# An antibody Fv against a Rhodoblastus transporter

The starting design is an antibody Fv that sits across strands and loops of a Rhodoblastus transporter, possibly just one domain of that protein.

Target: MRISARNSIAGKVIGIRHSANTAHVDISIVGTILTAEVTNETVEELDLKIGDKVYAVVKPNDIMLGID

Starting design: VH: QVQLVQSGAEVKKPGASVKVSCKASGYTDDYYYLSWVRQAPGQGIEWMGWIFSGDDDTNYAQKVQGRVTMTTDRSTSTAYMDLRSLRSDDTAVYYCARYLDEPDSSGNYPILSMVWGQGTTVTVSS VL: DVVMTQSPLSLPVTLGQPASISCRSSQSIVNIFGMTLLNWFQQRPGQSPRRLIYKVSNRDSGVPDRFSGSGSGTDFTLKISRVEAEDVGFYYCMQILDGLSTFGGGTKVEIK

The two are predicted to dock like this:
């Protein structure tokens, strides 16, 4: 699967924390951590493991604009 | 608490290679990014690259691309930086540095800690 | 490559007076998530670098509150509100964008 570099940042999974229906996936992108909230089903479908290379993807609909 | 201890000073001739080690103590996290930087005498700090311990994925600065290899050994908590085809302008103090990232229980942005090794002087001279 | 330009290169300051160091990037360093990974480091004579500020304005643990960072886009500033003798040394900005890092050229702070 290929993802455009314009809408993603490569990172590594460093934590997976499950709740009842969802999981928080901690992704290190050098110099900071992003946390994604996904379903437990997504973790299983993607077979996510600690150390996996992933891409944190920004959907166009999630982009917000700010002006001073 | 967590310390990075680097190997000792090296004196090398041009054309040789040097391998600097960086060992973590007091900490056992197996998955981390570690960066190498260097500082020539009387000069500023230059980033050389990073390595991820889990799969040895690397990213090198363009200036050293092709001459540097970074590796990790998770069994000894040690990172290595091997610089080949040494030149006199590679004379510098070499530092390792890493982030100590711990997510909080709510998944908010963690407080990023950064720890540095003590430095390893590499002198390249005829 | 993102170029980080610091000014001044040398900053003699009277003890107890403020100091201000500028860092300018050759391009925006804001990533696609709106984060600016701009750090400030202090290097005292004969020592390893120490991070003072991360993400533009956040002080690292144990850093005195006389240090503050600010800026956005391409222009960033480190301020020391009241310079103390222990603040002598070199100061560097550093950016991280898309897994690549670059340091500014450094600013020497000294007591005049």
């Amino acid at each position: 699967m290929r993802i455009s570099a314009r809408n993603s940042i490569a990172g590594k999974v460093i934590g997976i924390r499950h709740s009842a229906n969802t999981a928080h996936v901690d992704i290190s992108i050098v110099g900071t951590i992003l946390t994604a909230e996904v379903t437990n089903e997504t973790v299983e479908e993607l077979d996510l493991k600690i150390g996996d290379k992933v891409y944190a993807v920004v959907k166009p609909n999630d982009i917000m604009l700010g002006i001073d | 608490q967590v310390q990075l201890v680097q190997s000792g000073a090296e004196v090398k001739k041009p054309g040789a290679s040097v391998k600097v080690s960086c060992k973590a103590s007091g900490y056992t996290d197996d998955y981390y990014y570690l960066s190498w930087v260097r500082q020539a005498p009387g000069q500023g700090i230059e980033w050389m690259g990073w390595i991820f311990s889990g799969d040895d994925d690397t990213n090198y600065a363009q200036k050293v691309q092709g001459r540097v290899t970074m590796t990790t050994d998770r069994s000894t908590s040690t990172a290595y930086m091997d610089l080949r085809s040494l030149r006199s302008d590679d004379t510098a103090v070499y530092y390792c540095a890493r982030y100590l990232d711990e997510p909080d229980s709510s998944g908010n942005y963690p407080i990023l800690s950064m720890v540095w090794g003590q430095g390893t002087t590499v002198t390249v001279s005829s | 490559d993102v170029v980080m330009t610091q000014s001044p290169l040398s900053l003699p300051v009277t003890l107890g007076q403020p100091a201000s160091i500028s860092c300018r990037s050759s391009q925006s360093i804001v990533n696609i998530f709106g984060m600016t990974l701009l750090n400030w480091f202090q290097q005292r004579p004969g020592q390893s670098p120490r991070r003072l500020i991360y993400k533009v304005s956040n002080r690292d643990s144990g850093v005195p509150d006389r240090f503050s960072g600010s800026g956005s886009g391409t222009d960033f500033t480190l301020k020391i509100s009241r310079v103390e003798a222990e603040d002598v040394g070199f100061y560097y900005c550093m950016q991280i964008l898309d897994g690549l890092s670059t340091f500014g050229g450094g600013t020497k702070v000294e007591i005049k």

All structures and binding effects here come from computation, not experiment. Binder residues are marked HC (heavy chain) or LC (light chain), and unmarked residues are the target's. Numbering runs sequentially along each chain rather than following an antibody scheme.

HC aromatics and aspartates surround target K12. Both chains meet the target loop from V30 to T32, while LC CDR1 covers a hydrophobic patch of I9, L34 and V58. Each design is compared with the parent, the best design so far.

## The K12 region and the hydrophobic patch

Q: HC F52 lies against K12 and G51, HC L112 against G31 and T32, and LC I32 against N7, S8, I9 and V58. HC P103 has no steady contact. What does HC F52L/P103T/L112M with LC I32T do?

A: It is predicted to bind worse, with no reliable pose. Losing an aromatic ring or placing a hydroxyl by the hydrophobic patch could cost packing, but the changes cannot be separated.

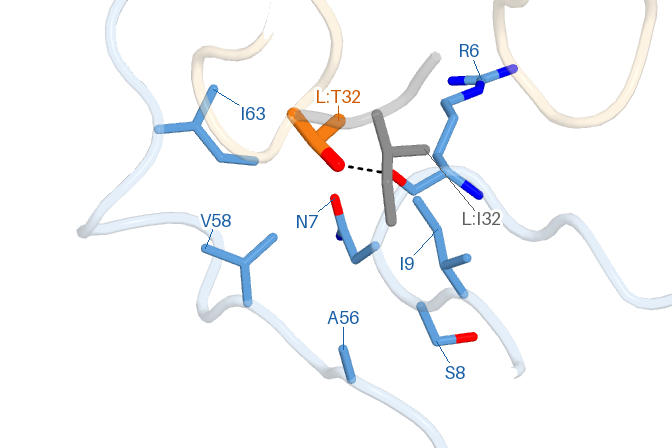
LC I32T near target N7, S8, I9 and V58, with the old side chain gray, the new one orange and the target blue. Each close-up shows one of several predicted models, with close polar atoms joined by dashes; a bond that most other predictions lack is treated as absent in the text.

Q: HC W50 covers V30, and LC I32 spans N7 to I9 and V58. How does HC W50G with LC I32L fare?

A: Predicted binding is worse, and the pose is uncertain. Removing a whole indole beside V30 seems more disruptive than exchanging isomers, though this design cannot prove it.

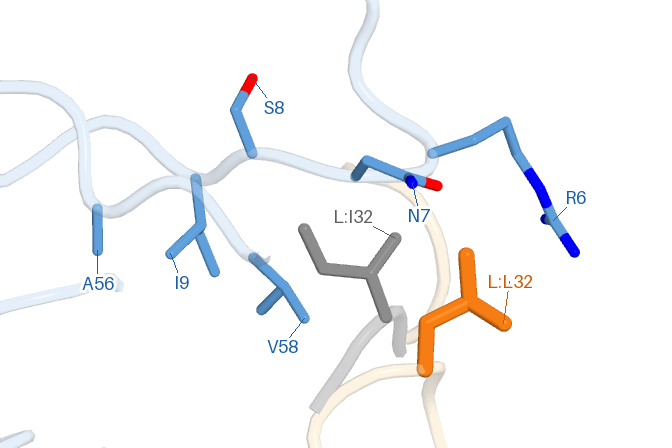
LC I32L beside target N7, S8, I9 and V58.

Q: HC Y33 touches K12, S28 and V30, and HC D57 forms a salt bridge with K12. HC L112 meets G31 and T32, and LC N31 meets I9. What follows from HC Y33F/D57S/L112R with LC N31D?

A: The design is predicted to bind worse and has no dependable pose. It removes a salt-bridge partner and puts charges against uncharged surface, either of which might hurt.

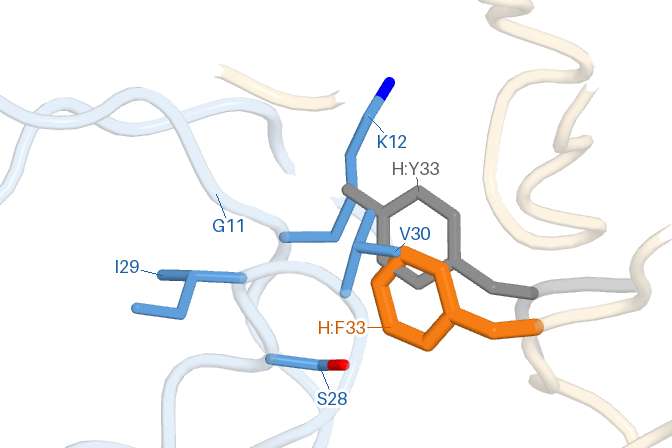
HC Y33F near target K12, S28 and V30, with the variant laid onto the parent's pose.

Q: HC S105 has no steady contact, while LC F33 rests on I9, L34, A56 and V58. What about HC S105T with LC F33L?

A: Predicted binding is about the same, so the parent stays. HC T105 also lacks steady contact. LC L33 loses A56 but keeps the rest, suggesting that this patch accepts a nonaromatic hydrophobe.

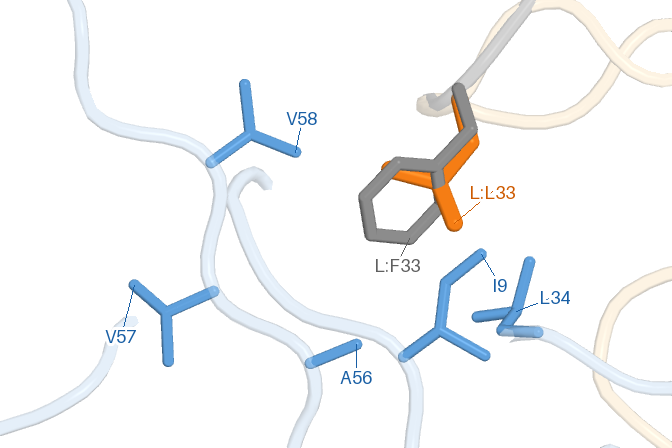
LC F33L against target I9, L34, A56 and V58.

Q: HC D57 pairs with K12, and HC L112 lies on G31 and T32. What happens with HC D57E/L112M?

A: This design is predicted to bind better and becomes the parent. HC E57 forms salt bridges with both K12 and K53, plausibly thanks to its extra methylene. HC M112 trades G31 for I33, and either change could contribute.

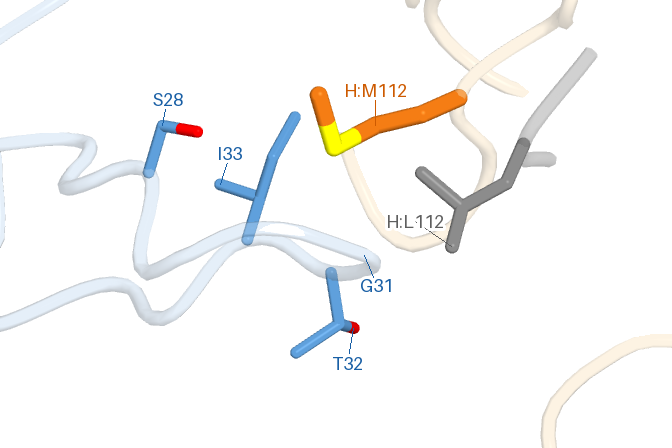
HC L112M beside target G31, T32 and I33.

Q: HC F52 contacts K12 and G51, and HC Y109, which began on I33, touches R17 in this parent. What is the effect of HC F52Y/Y109N?

A: It is predicted to bind far worse, and no convincing pose emerges. The added hydroxyl may fit poorly, or asparagine may unsettle HC CDR3.

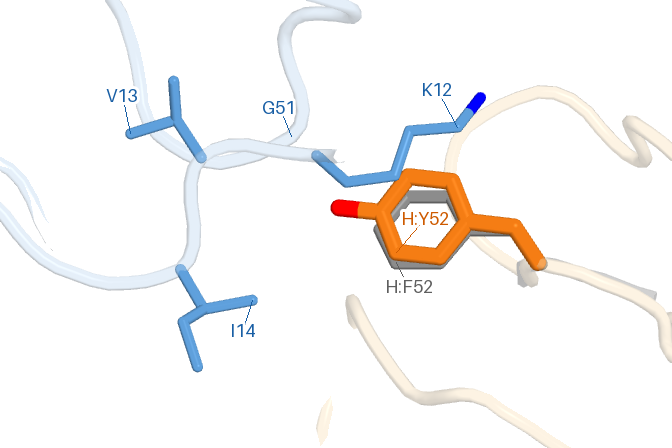
HC F52Y near target K12, I14 and G51, with the variant laid onto the parent's pose.

Q: LC M35 lies against T32 and L34. How does LC M35L compare?

A: Predicted binding hardly moves, and the change is not kept. Leucine only grazes both residues, so close packing here may matter little.

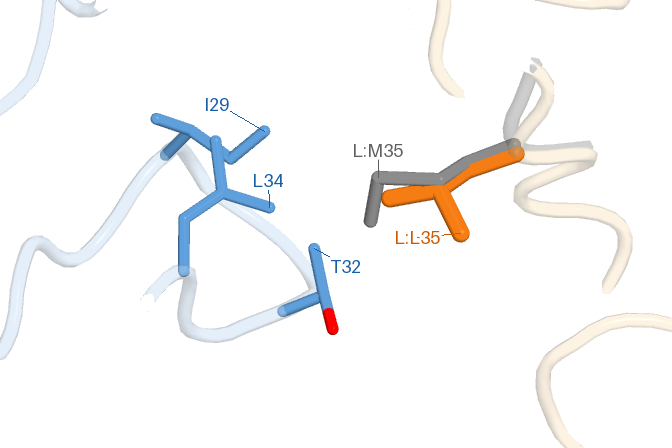
LC M35L near target I29, T32 and L34.

Q: LC I32 touches N7, S8, I9 and V58. What does LC I32L do alone?

A: The prediction is essentially unchanged, and the parent stays. Leucine keeps all but V58. This tolerance points toward HC W50G as the earlier pair's problem, although the parent differed then.

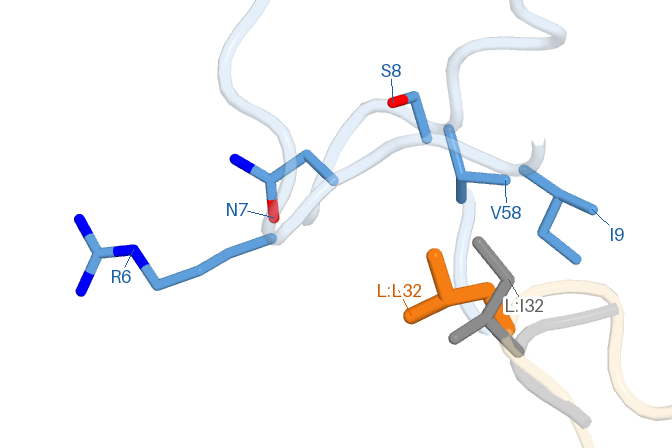
LC I32L beside target N7, S8, I9 and V58.

## The surface from I14 to I33

Q: HC Y31 rests on I50 and G51, and HC Y99 on G31. What comes of HC Y31I/Y99H?

A: The pair is predicted to bind worse. HC H99 still meets G31, but HC I31 has no steady contact. Isoleucine's shorter reach is a likely cause, though histidine may share the blame.

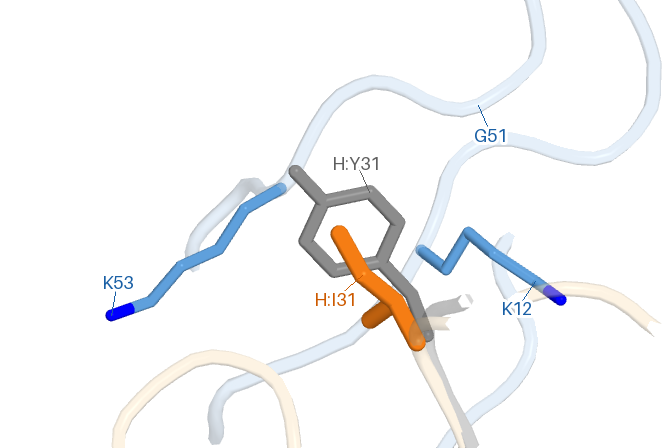
HC Y31I near target K12, G51 and K53, with the old binder laid onto the new pose.

Q: HC F52 meets K12 and G51, HC M112 meets T32 and I33, and LC L37 meets T32. HC I111 has no steady contact. How does HC F52W/I111W/M112L with LC L37D fare?

A: It is predicted to bind better, and all four changes carry forward. HC W52 adds I14, HC W111 brushes I33, HC L112 spans G31 to I33, and LC D37 keeps T32.

Elsewhere, HC Y33 gains a hydrogen bond to K12, HC Y99 reaches V30 and LC K55 packs against T32. HC D55 loses its K12 salt bridge, and LC M35 leaves L34. The indole's wider coverage may explain the gain, but no change is isolated.

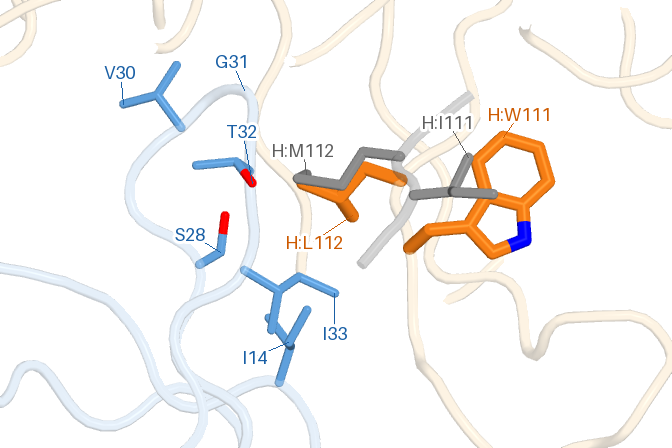
HC M112L/I111W near target G31, T32 and I33.

Q: HC W52 covers K12, I14 and G51. What does HC W52S do?

A: Predicted binding is far worse, with no trustworthy pose. This single change shows that the position matters. Serine is probably too small to cover I14 and the hydrocarbon stem of K12.

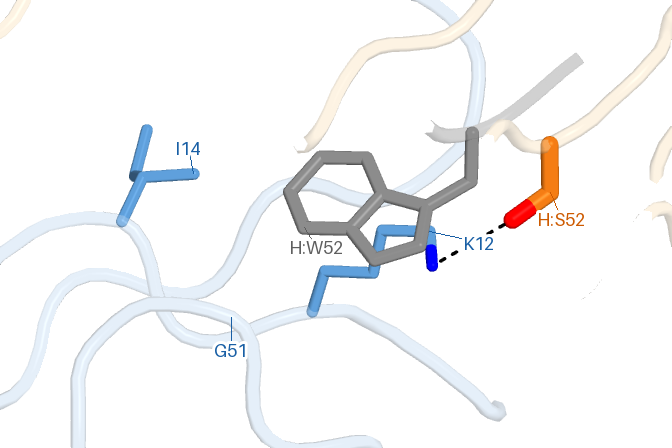
HC W52S near target K12, I14 and G51.

Q: HC D101 sits against I14. What about HC D101I?

A: The design is predicted to bind better and becomes the parent. HC I101 touches both I14 and I33, and LC D37 gains G31. A hydrocarbon likely suits these target isoleucines better than a carboxylate, which is costly to strip of water.

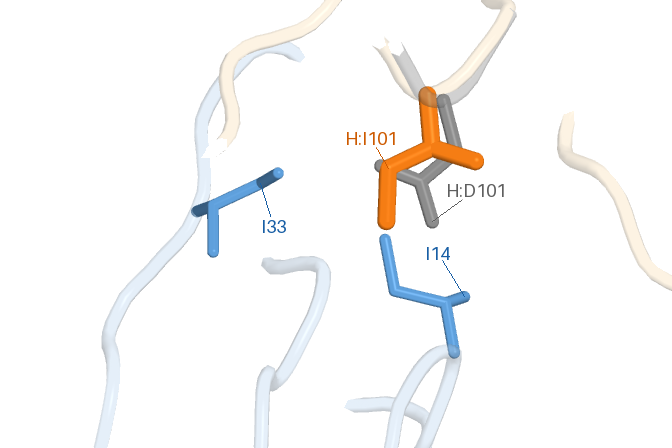
HC D101I beside target I14 and I33.

Q: HC Y31 contacts I50 and G51, and HC I101 contacts I14 and I33. LC I32 covers N7 to I9 and V58, and LC D37 meets G31 and T32. What follows from HC Y31R/I101W with LC I32L/D37A?

A: It is predicted to bind far worse, and its placement is unresolved. Arginine may be repelled by the target's lysines, tryptophan may crowd the site, or alanine may leave a gap. LC I32L, tolerated earlier, is the least likely cause.

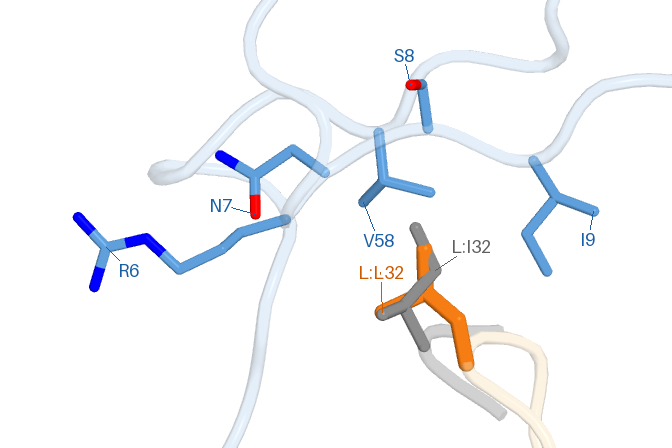
LC I32L near target N7, S8, I9 and V58.

## The loop contacts and their surroundings

Q: HC Y109 has no steady contact in this parent. What is the effect of HC Y109R?

A: Predicted binding stays about level, and the parent stands. Arginine finds no steady partner either, which probably explains the tolerance, although HC I101 loses I33.

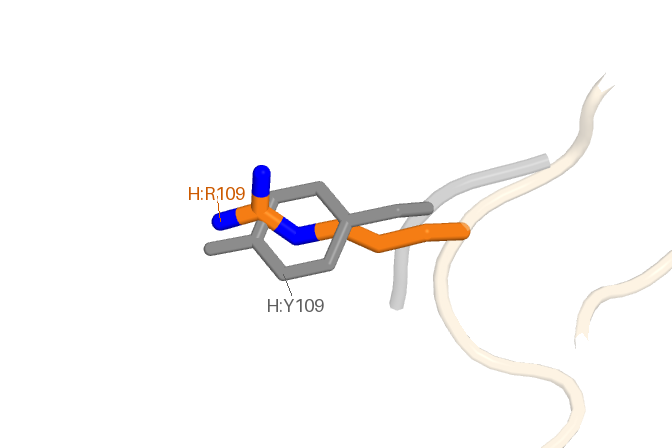
HC Y109R, with no target residue close enough to draw.

Q: LC I96 touches V30. How does LC I96Y compare?

A: It is predicted to bind about as well and is not kept. Tyrosine still meets V30, so either side chain seems to serve. LC I32 loses V58, LC M35 loses I29 and LC D37 loses G31, at no evident cost.

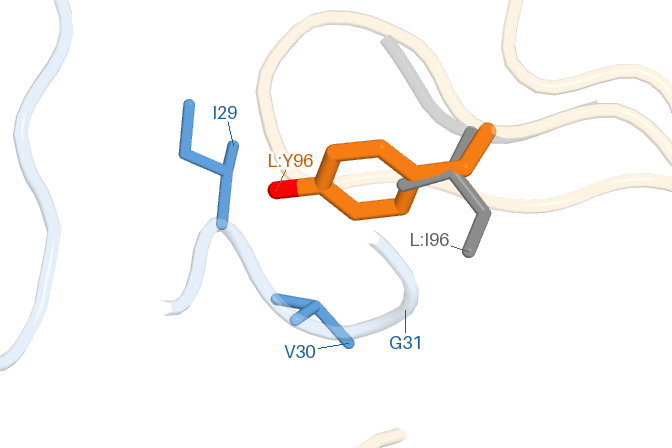
LC I96Y beside target I29, V30 and G31.

Q: HC P110 lies against R17, D26 and I33, and LC I96 against V30. What happens with HC P110L and LC I96Y together?

A: The prediction shows no clear difference, so the parent remains. HC L110 keeps only D26, LC Y96 keeps V30, and LC I32 gains R6. HC I101 loses I33, LC M35 loses I29 and LC D37 loses G31. The contacts do not explain why so much loss is tolerated.

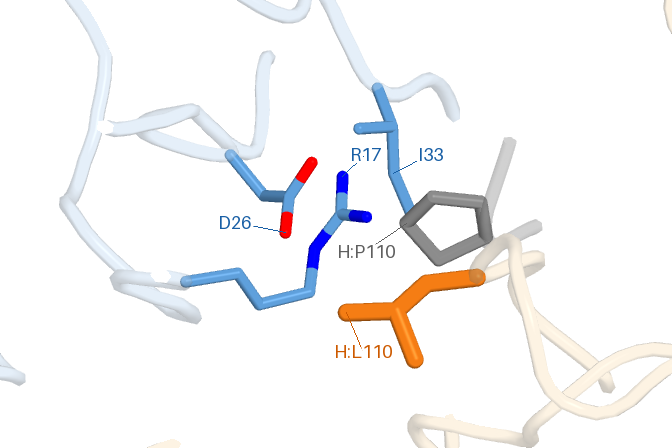
HC P110L near target R17, D26 and I33.

Q: HC Y33 hydrogen-bonds to K12 and packs against K12, S28 and V30. What does HC Y33A do?

A: The design is predicted to bind worse. Alanine makes no steady contact. HC W52 trades G51 for S28 and HC D55 regains its K12 salt bridge, while HC I101 loses I33 and LC D37 loses G31. The regained bridge apparently cannot replace tyrosine's ring and hydroxyl.

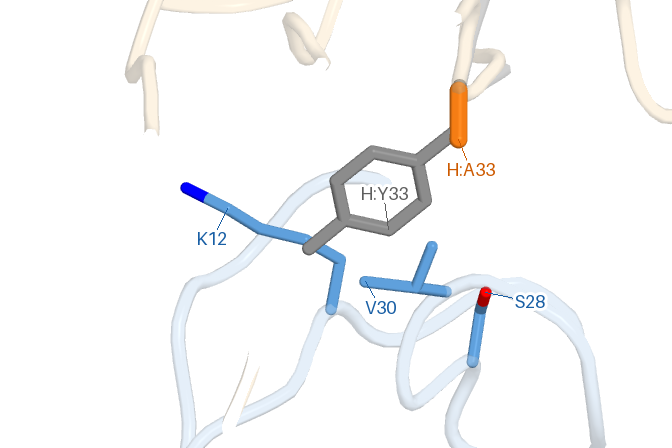
HC Y33A near target K12, S28 and V30.

Q: LC I32 still touches N7, S8, I9 and V58. How does LC I32L fare in this parent?

A: Predicted binding is much the same, and the change is not adopted. Leucine keeps the same partners, suggesting that either branching pattern fits.

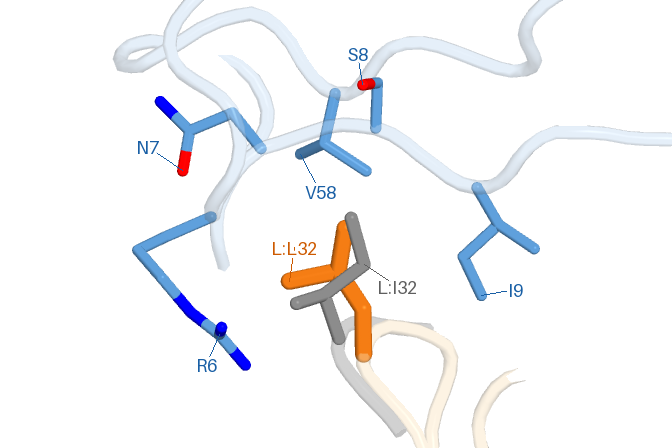
LC I32L beside target N7, S8, I9 and V58.

## The whole interface

The best design carries HC F52W/D57E/D101I/I111W and LC L37D. It is predicted to bind far better than the start, with moderate confidence in the modelled interface.

Final design: VH: QVQLVQSGAEVKKPGASVKVSCKASGYTDDYYYLSWVRQAPGQGIEWMGWIWSGDDETNYAQKVQGRVTMTTDRSTSTAYMDLRSLRSDDTAVYYCARYLIEPDSSGNYPWLSMVWGQGTTVTVSS VL: DVVMTQSPLSLPVTLGQPASISCRSSQSIVNIFGMTDLNWFQQRPGQSPRRLIYKVSNRDSGVPDRFSGSGSGTDFTLKISRVEAEDVGFYYCMQILDGLSTFGGGTKVEIK

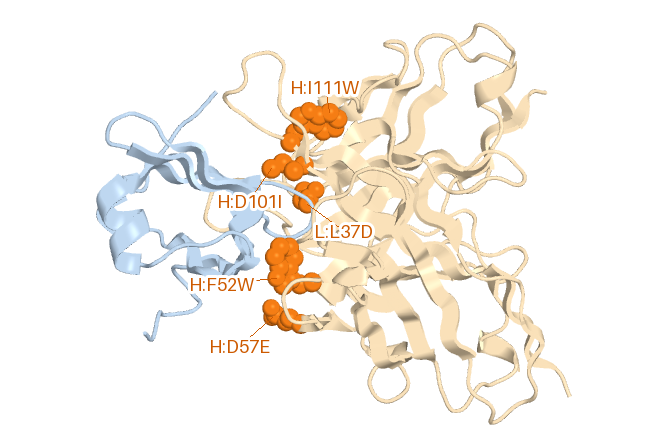
The final complex, with the target pale blue, the binder pale orange and side chains that differ from the start as orange spheres.

The predictions favor aromatic cover around target K12, with tyrosine at HC 33 and tryptophan at HC 52, which also reaches I14. They favor isoleucine over aspartate at HC 101, against I14 and I33. Glutamate at HC 57 pairs with K12 and K53, though its benefit is not isolated. Less directly, they support keeping HC W50 over V30 and HC Y31 over I50 and G51.

HC Y99 and HC L112 pack along the stretch from V30 to I33, while the backbones of HC G107 and HC N108 hydrogen-bond to R17. The patch around I9 takes hydrophobic side chains at LC 32 and LC 33, with leucine tolerated at either. LC 35, LC 96, HC 109 and HC 110 also allow some variation.

The clearest thing to avoid is a small side chain at HC 33 or HC 52. Glycine at HC 50, tyrosine at HC 52, arginine at HC 31 or HC 112 and tryptophan at HC 101 are also suspect, but appear only alongside other changes.